User: An acyl carrier protein holds its phosphopantetheine arm on a conserved serine, and that serine lies in the site I am studying on this one from Corynebacterium.

Target: MANDTTGISESAKQKLAAAMGGNAAQTSDAKAPESTEERVVSIVEDATGISREEISPKSSLDEDLSVDSLTLVDIAVRLEEEFNVEIEDEAINKIATVGQLVKLVEMRIS

Starting minibinder: DIKEEIEEVFDEFEKKKSKHKGGDDDALKKAFRLIKELLRLLRRGDADPDELEELIDEVEDAIDKID

Predicted starting complex, target first:
């Protein structure tokens, strides 16, 4: 079983932290992987170009984030790869908000 | 333009889906799976144009079978 994050040496971790320009406190606080919500929001940010500061669980994918049907499927594909789950057409078409999207993913990984 | 072509294929999928009466979901599921594969391939950024065209043809064939 390969796990890229756990296979990274201490040298690689320090190099990454320095490249980000972040502080040691964030590195210490974020030692564990991002939460499911954070990972989902990152994918939505990447797919829409909208800053995560403007994305919340109550954000409407259509009205607030301008996600059309094709973009919604693209987000589903990204989530499938990130979490190693399957998202069917029926499931994704029920999703209206970011919070609902997070719940869908959480149900599939549990 | 490949992006326009994908949008057209997806529009046809949505049209077929809206007219679908149920009962034979296998064609609908296959078409959706192939659309997801197409989007994965496009996102890689280094996809062979011939590979993309072949996959688009497969998607079109699958969409035709929804009816």
């Amino acid at each position: 079983m390969a796990n890229d994050t756990t296979g990274i040496s201490e040298s690689a971790k320090q190099k990454l932290a320095a490249a980000m320009g972040g502080n040691a406190a964030q590195t210490s606080d974020a030692k564990a992987p991002e939460s499911t919500e954070e990972r989902v929001v990152s994918i939505v940010e990447d797919a829409t170009g909208i800053s995560r500061e403007e994305i919340s669980p109550k954000s409407s994918l259509d009205e607030d984030l301008s996600v059309d049907s094709l973009t919604l499927v693209d987000i589903a594909v990204r989530l499938e790869e990130e979490f190693n789950v399957e998202i069917e057409d029926e499931a994704i078409n029920k999703i209206a908000t970011v919070g609902q999207l997070v719940k869908l993913v959480e149900m599939r990984i549990s | 333009d490949i992006k326009e072509e994908i949008e057209e294929v997806f529009d046809e999928f949505e049209k077929k889906k809206s007219k679908h009466k149920g009962g034979d979901d296998d064609a609908l599921k296959k078409a959706f799976r192939l659309i997801k594969e197409l989007l994965r391939l496009l996102r890689r950024g280094d996809a062979d144009p011939d590979e993309l065209e072949e996959l688009i043809d497969e998607v079109e064939d699958a969409i035709d079978k929804i009816d």

How do they meet?

Model: All structures and binding outcomes here come from computation, not measurement. The serine is S69. The binder's first helix rests F10 against target S69, L70 and V73, and pairs K17 with target D89. Its second helix lays F32 and L39 along the hydrophobic strip of target L70, V73 and V77, while K36, R40 and R43 reach the acidic target residues E80 and E81.

User: Each variant builds on the current lead, beginning with L28M and R43E. Binder L28 grazes target D89, and R43 forms a salt bridge with target E81 while lying against the like-charged R78. What happens?

Model: Predicted affinity is lower, so the starting design stays. E43 bridges to target R78, but gives up E81 and sits near the negative D74, while M28 makes no lasting contact. The charge reversal may simply trade one repulsion for another, though either change could be responsible.

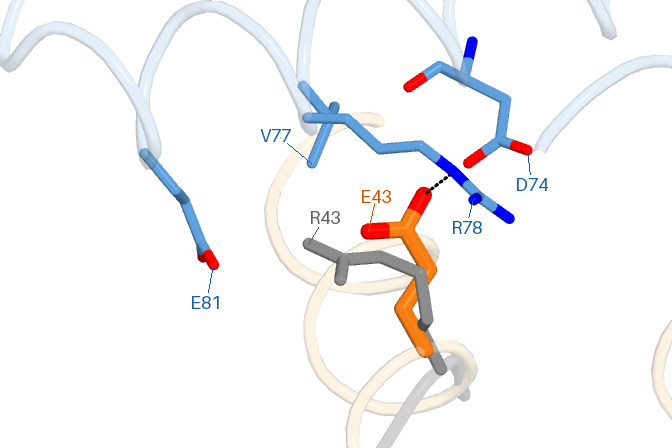
R43E near target D74, V77, R78 and E81, with the old side chain gray, the new one orange and target residues blue. Dashes in these pictures mark polar contacts in a single prediction; only those that persist from model to model count as bonds in the text.

User: What about K17L with F32M? K17 pairs with target D89, and F32 sits against target V73, E88 and D89.

Model: This variant is predicted to bind much more weakly. The binder shifts: M32 keeps only D89, L17 meets target S69, F10 leaves S69 and V73, and the first helix picks up target L16 and M20. Losing the ring and the salt bridge together probably loosens the original placement.

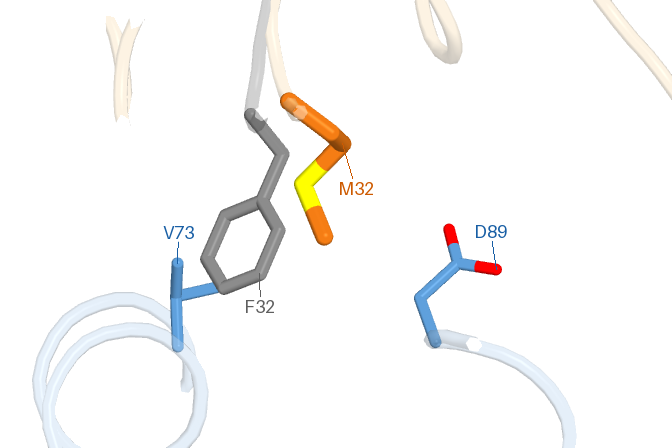
F32M with target V73 and D89, the old binder overlaid on the new pose.

User: Next are E7W, F32R and R40W. E7 skims target L70, F32 covers V73, and R40 lies on V77 and bridges to E80 and E81.

Model: It scores far below the current lead. The prediction finds no reliable arrangement, so there are no new contacts to interpret. A charge over the hydrophobic V73 is a plausible problem, but so are the bulky tryptophans.

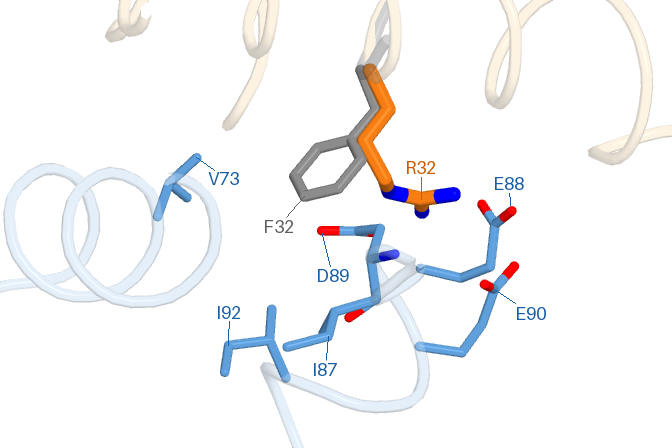
F32R overlaid on the earlier design's pose, near target V73, E88, D89 and I92.

User: And E7Q with K17S, changing the light touch on target L70 and the salt bridge to D89?

Model: Predicted affinity is about the same, and neither change is kept. Q7 brushes target D68 and L70, S17 only just reaches D89, and binder F13 settles against D89. The salt bridge appears dispensable here, which casts more suspicion on F32M in the earlier pairing with K17L.

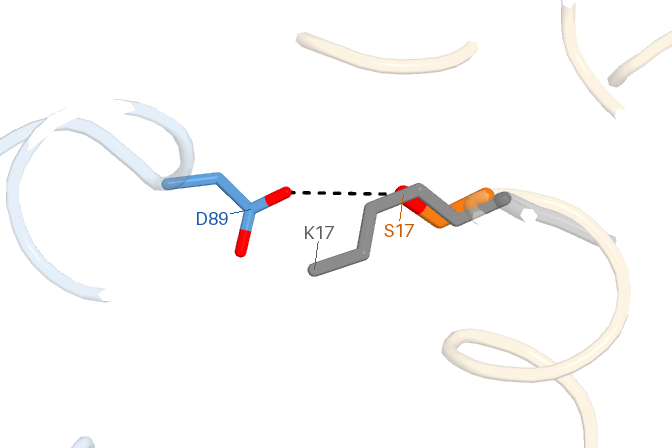
K17S beside target D89, the old binder overlaid on the new pose.

User: Now F32Q, L39N and R43Y. F32 touches target V73, E88 and D89; L39 spans L70, V73, D74 and V77; R43 meets R78 and E81.

Model: The variant is predicted to bind far more weakly. In a shifted pose, Q32 retains just V73 and N39 just V77, while Y43 leans on R78 and E81. Binder F10 also loses S69 and V73. Polar amides likely cover this greasy surface poorly, although no single change can be blamed.

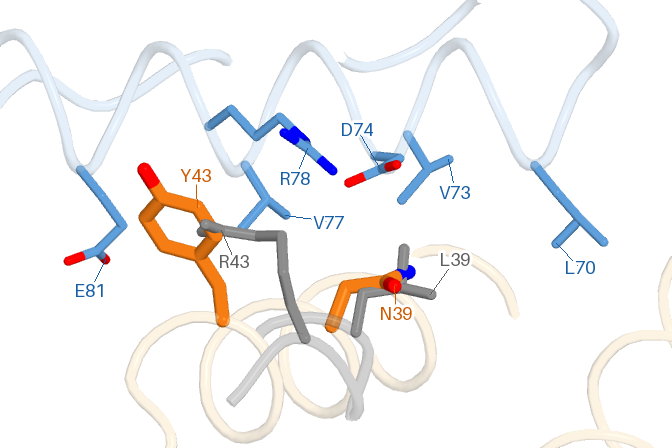
R43Y and L39N facing target L70, V73, D74, V77, R78 and E81.

User: How do D1S, E7A and R44K fare? Only E7 reaches the target, and it just grazes L70.

Model: They score above the starting design, and all three carry forward in the current lead. A7 still grazes L70, and S1 and K44 make no steady contact, so the contacts do not explain the gain. Shedding negative charge might help against an acidic target.

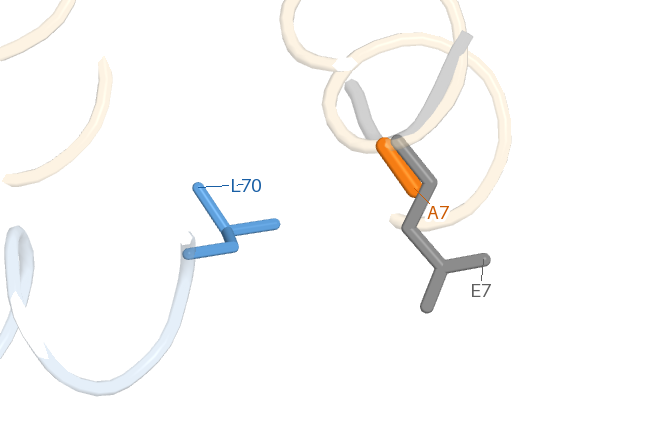
E7A beside target L70.

User: Then F13Y and D50R. F13 lightly touches target D89, and D50, on the third helix, has no regular partner.

Model: Predicted affinity is higher, making this the current lead. Y13 rests against D89 and hydrogen bonds to it, and binder F32 trades target E88 for I92. A hydroxyl that can donate to a carboxylate is the likely benefit, but R50, though out of contact, may contribute through overall charge.

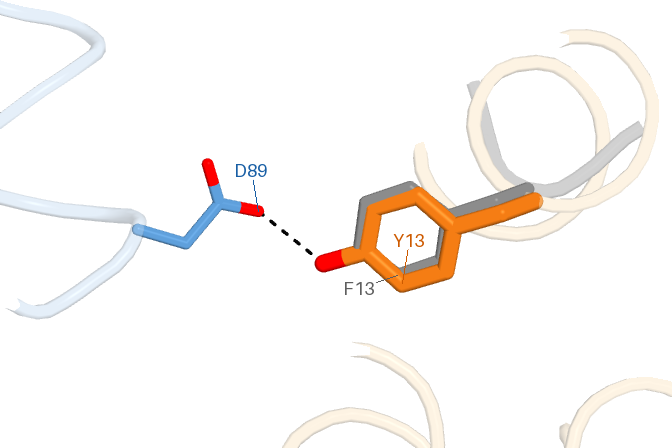
F13Y beside target D89.

User: What of A7L and F32M? A7 skims target L70, and F32 now contacts V73, D89 and I92.

Model: The pair scores well below the current lead. L7 makes fuller contact with L70, but M32 misses I92, and a hydrogen bond that the lead makes from binder K17 to target N93 disappears. Both variants with M32 fall sharply, suggesting that a flexible chain cannot replace the broad ring, though neither tests it alone.

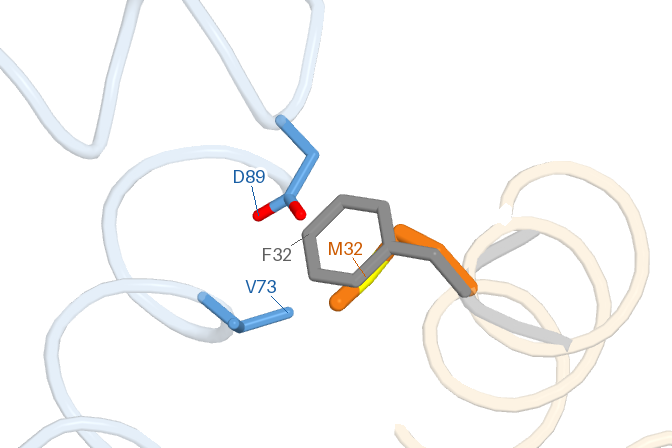
F32M with target V73 and D89, the old binder overlaid on the new pose.

User: Consider K3R and E14F. K3 has no steady partner, and E14 sits near the like-charged target D89.

Model: Predicted affinity is much lower. R3 stays out of contact, while F14 takes up target S69, L70 and V73. Binder F10 loses S69 and V73, and Y13 loses its hydrogen bond. The new ring seems to compete with F10 for the same surface.

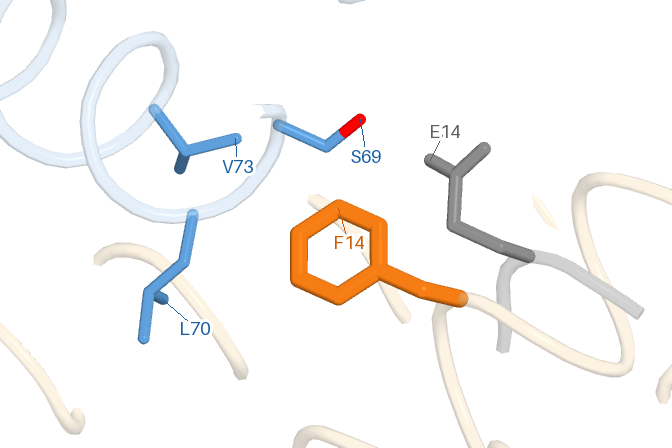
E14F against target S69, L70 and V73.

User: What if K3R comes with K21S and D67N? None of these binder positions holds a target contact.

Model: The variant scores level with the current lead and is not adopted. The replacements stay clear of the target too, so removing an acid does not automatically help. K3R looks harmless here, pointing to E14F as the cause of the previous drop.

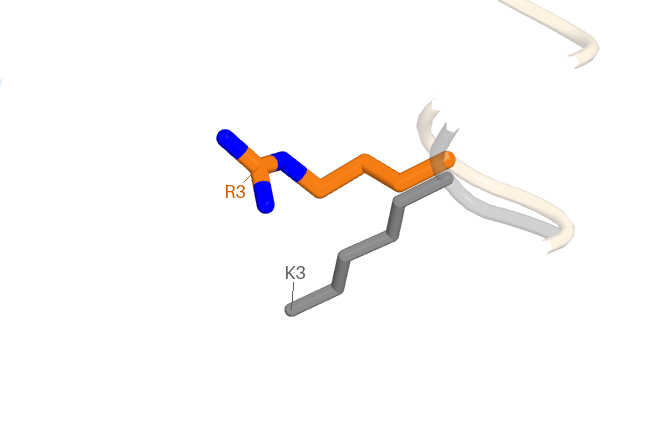
K3R, with no target residue close enough to draw.

User: And I2M, K3R and E8R, all on the first helix and all without steady contacts?

Model: Predicted affinity is essentially unchanged, so the lead stands. R3 now reaches target L70, M2 and R8 find no partner, and binder K17 loses its bond to target N93. These peripheral contacts apparently count for little, or cancel out.

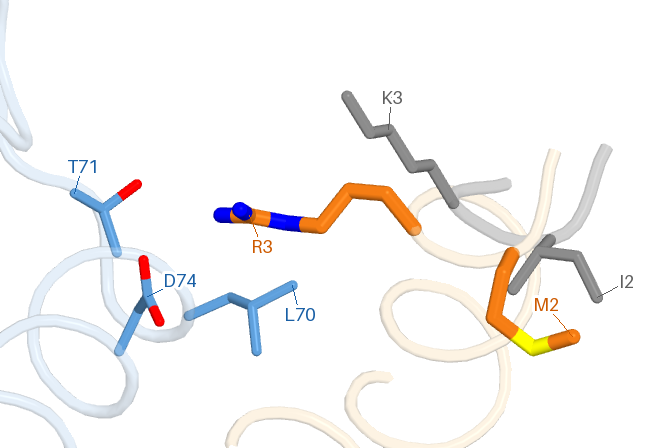
K3R and I2M near target L70, T71 and D74.

User: Next, Y13N and K17R. Y13 hydrogen bonds to target D89, and K17 engages both D89 and N93.

Model: This one is predicted to bind much more weakly. R17 preserves the salt bridge but not the N93 bond, N13 loses touch with the target, and binder F10 slips off V73. Since position 17 tolerated serine earlier, the likelier cause is that asparagine is too short to stand in for tyrosine.

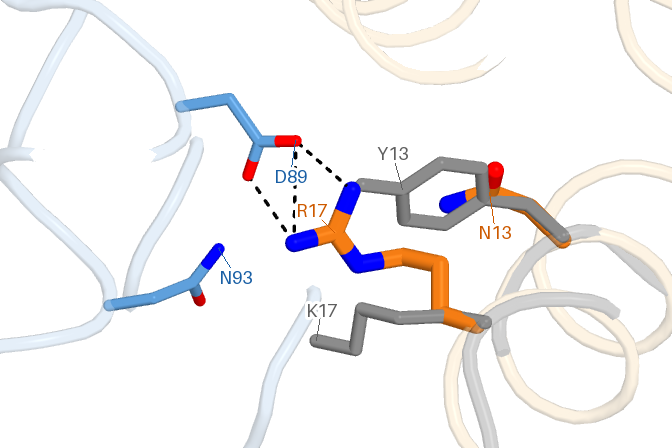
K17R and Y13N near target D89 and N93, the old binder overlaid on the new pose.

User: How about R40M and R43F? R40 lies on target V77 and bridges to E80 and E81; R43 bridges to E81 beside R78.

Model: It scores about even with the current lead, which remains in place. M40 still touches V77 and E81, and F43 rests on R78 without charge repulsion. Binder K44 takes over a bridge to E81, and I6 meets target L70. Nonpolar contact and the substitute bridge may offset the lost arginines.

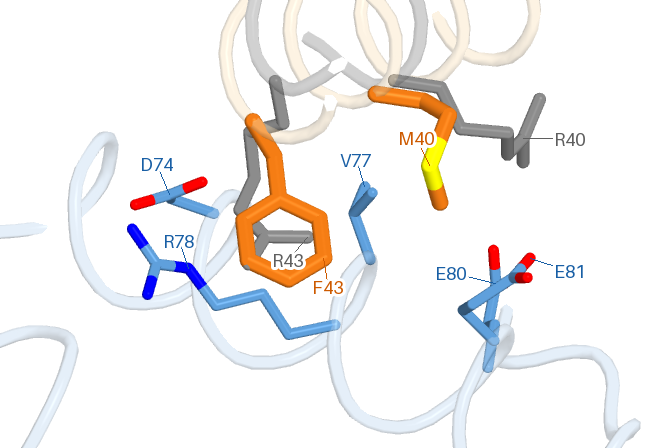
R40M and R43F facing target D74, V77, R78, E80 and E81.

User: Now F10N and Y13Q. F10 covers target S69, L70 and V73, while Y13 lies against D89 and bonds to it.

Model: The variant falls far below the current lead in score. N10 hydrogen bonds to S69 and keeps L70 but leaves V73, and Q13 hardly reaches D89. A new polar bond probably cannot repay the loss of two aromatic surfaces.

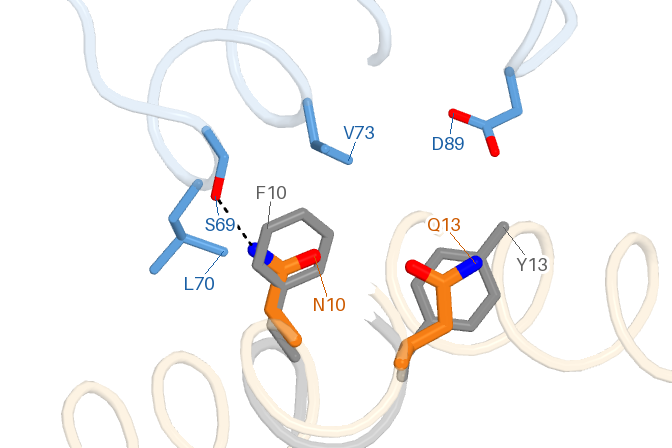
F10N and Y13Q near target S69, L70, V73 and D89.

User: What about F10L with K36G? F10 sits on the patch around target L70. K36 runs across target V77, pairs with E80 and hydrogen bonds to the I87 backbone.

Model: Predicted affinity is far lower. The pose moves, with L10 holding only L70, G36 just skimming V73 and V77, and Y13 losing its bond to D89. Glycine removes both the lysine's nonpolar stem and its charged tip, and may destabilize the helix, but the smaller residue at 10 could share the blame.

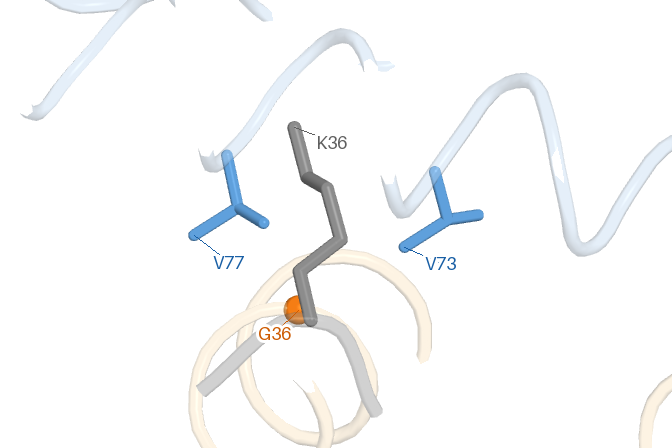
K36G near target V73 and V77, the old binder overlaid on the new pose.

User: And A7V, F10L and L39K? A7 grazes target L70, F10 covers S69, L70 and V73, and L39 spans L70, V73, D74 and V77.

Model: Together they are predicted to bind much more weakly. V7 loses contact, L10 again reaches only L70, and K39 touches V73 and D74 but abandons L70 and V77, forming no salt bridge. Thinner coverage of the hydrophobic strip is the likely cost.

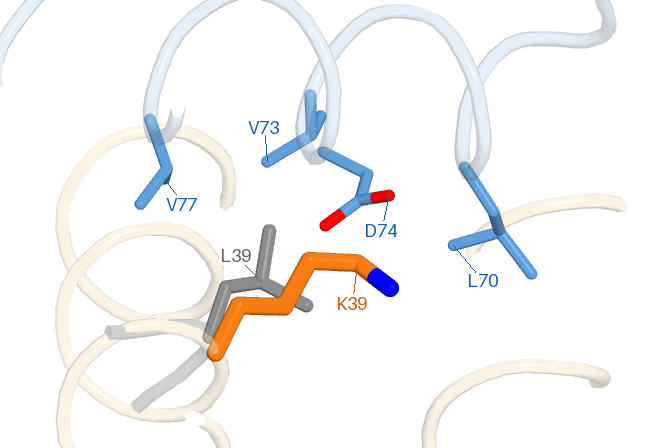
L39K facing target L70, V73, D74 and V77.

User: What happens with F10W, Y13R and F32K? F10 and F32 share target V73, and Y13 bonds to D89.

Model: The score lands far below the current lead, and no dependable pose emerges. An oversized ring at 10 or a charge at 32 could disturb the fit around V73, but the three effects cannot be separated.

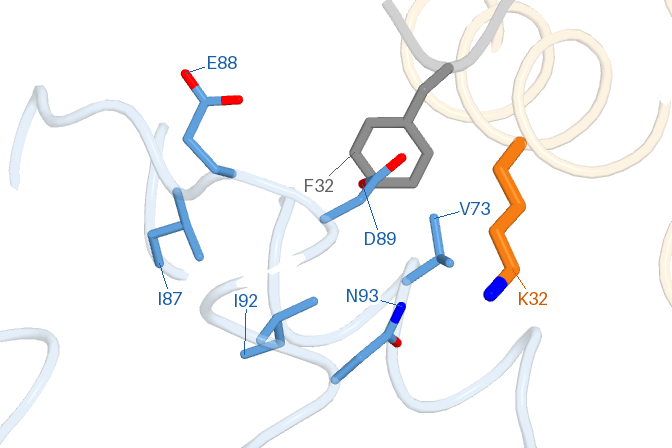
F32K near target V73, I87, E88, D89, I92 and N93.

User: Which design comes out best overall, and what does this target want?

Model: The best carries D1S, E7A, F13Y, R44K and D50R. It is predicted to bind more tightly than the start, with a confidently modelled interface.

Final sequence: SIKEEIAEVFDEYEKKKSKHKGGDDDALKKAFRLIKELLRLLRKGDADPRELEELIDEVEDAIDKID

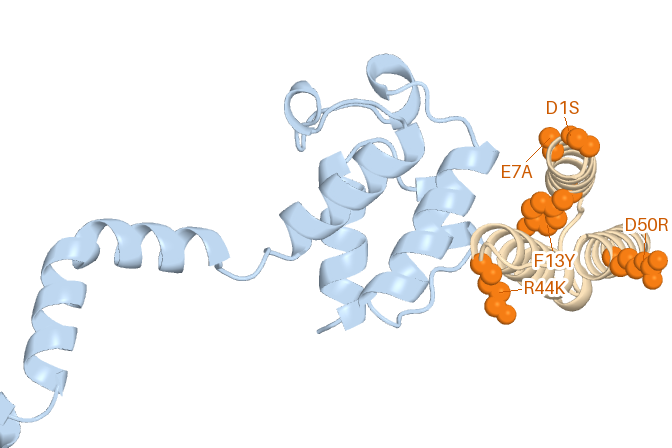
The final complex, with the target pale blue, the binder pale orange and side chains that differ from the start as orange spheres.

The predictions favor hydrophobic coverage of target L70, V73, V77 and I92, supplied by phenylalanines at binder positions 10 and 32 and leucine at 39. They also favor tyrosine at 13, offering a ring and a hydrogen bond to target D89, and lysine at 36, reaching target E80 and the I87 backbone. Every variant replacing one of these five residues scores far lower, though always with other changes alongside.

The edges look more forgiving: binder position 17 accepts serine, and 40 and 43 accept nonpolar side chains together. The predictions argue against polar or smaller residues over the hydrophobic strip, short amides at 13, a ring at 14 that competes with F10 and, more tentatively, an acid at 43 near target D74.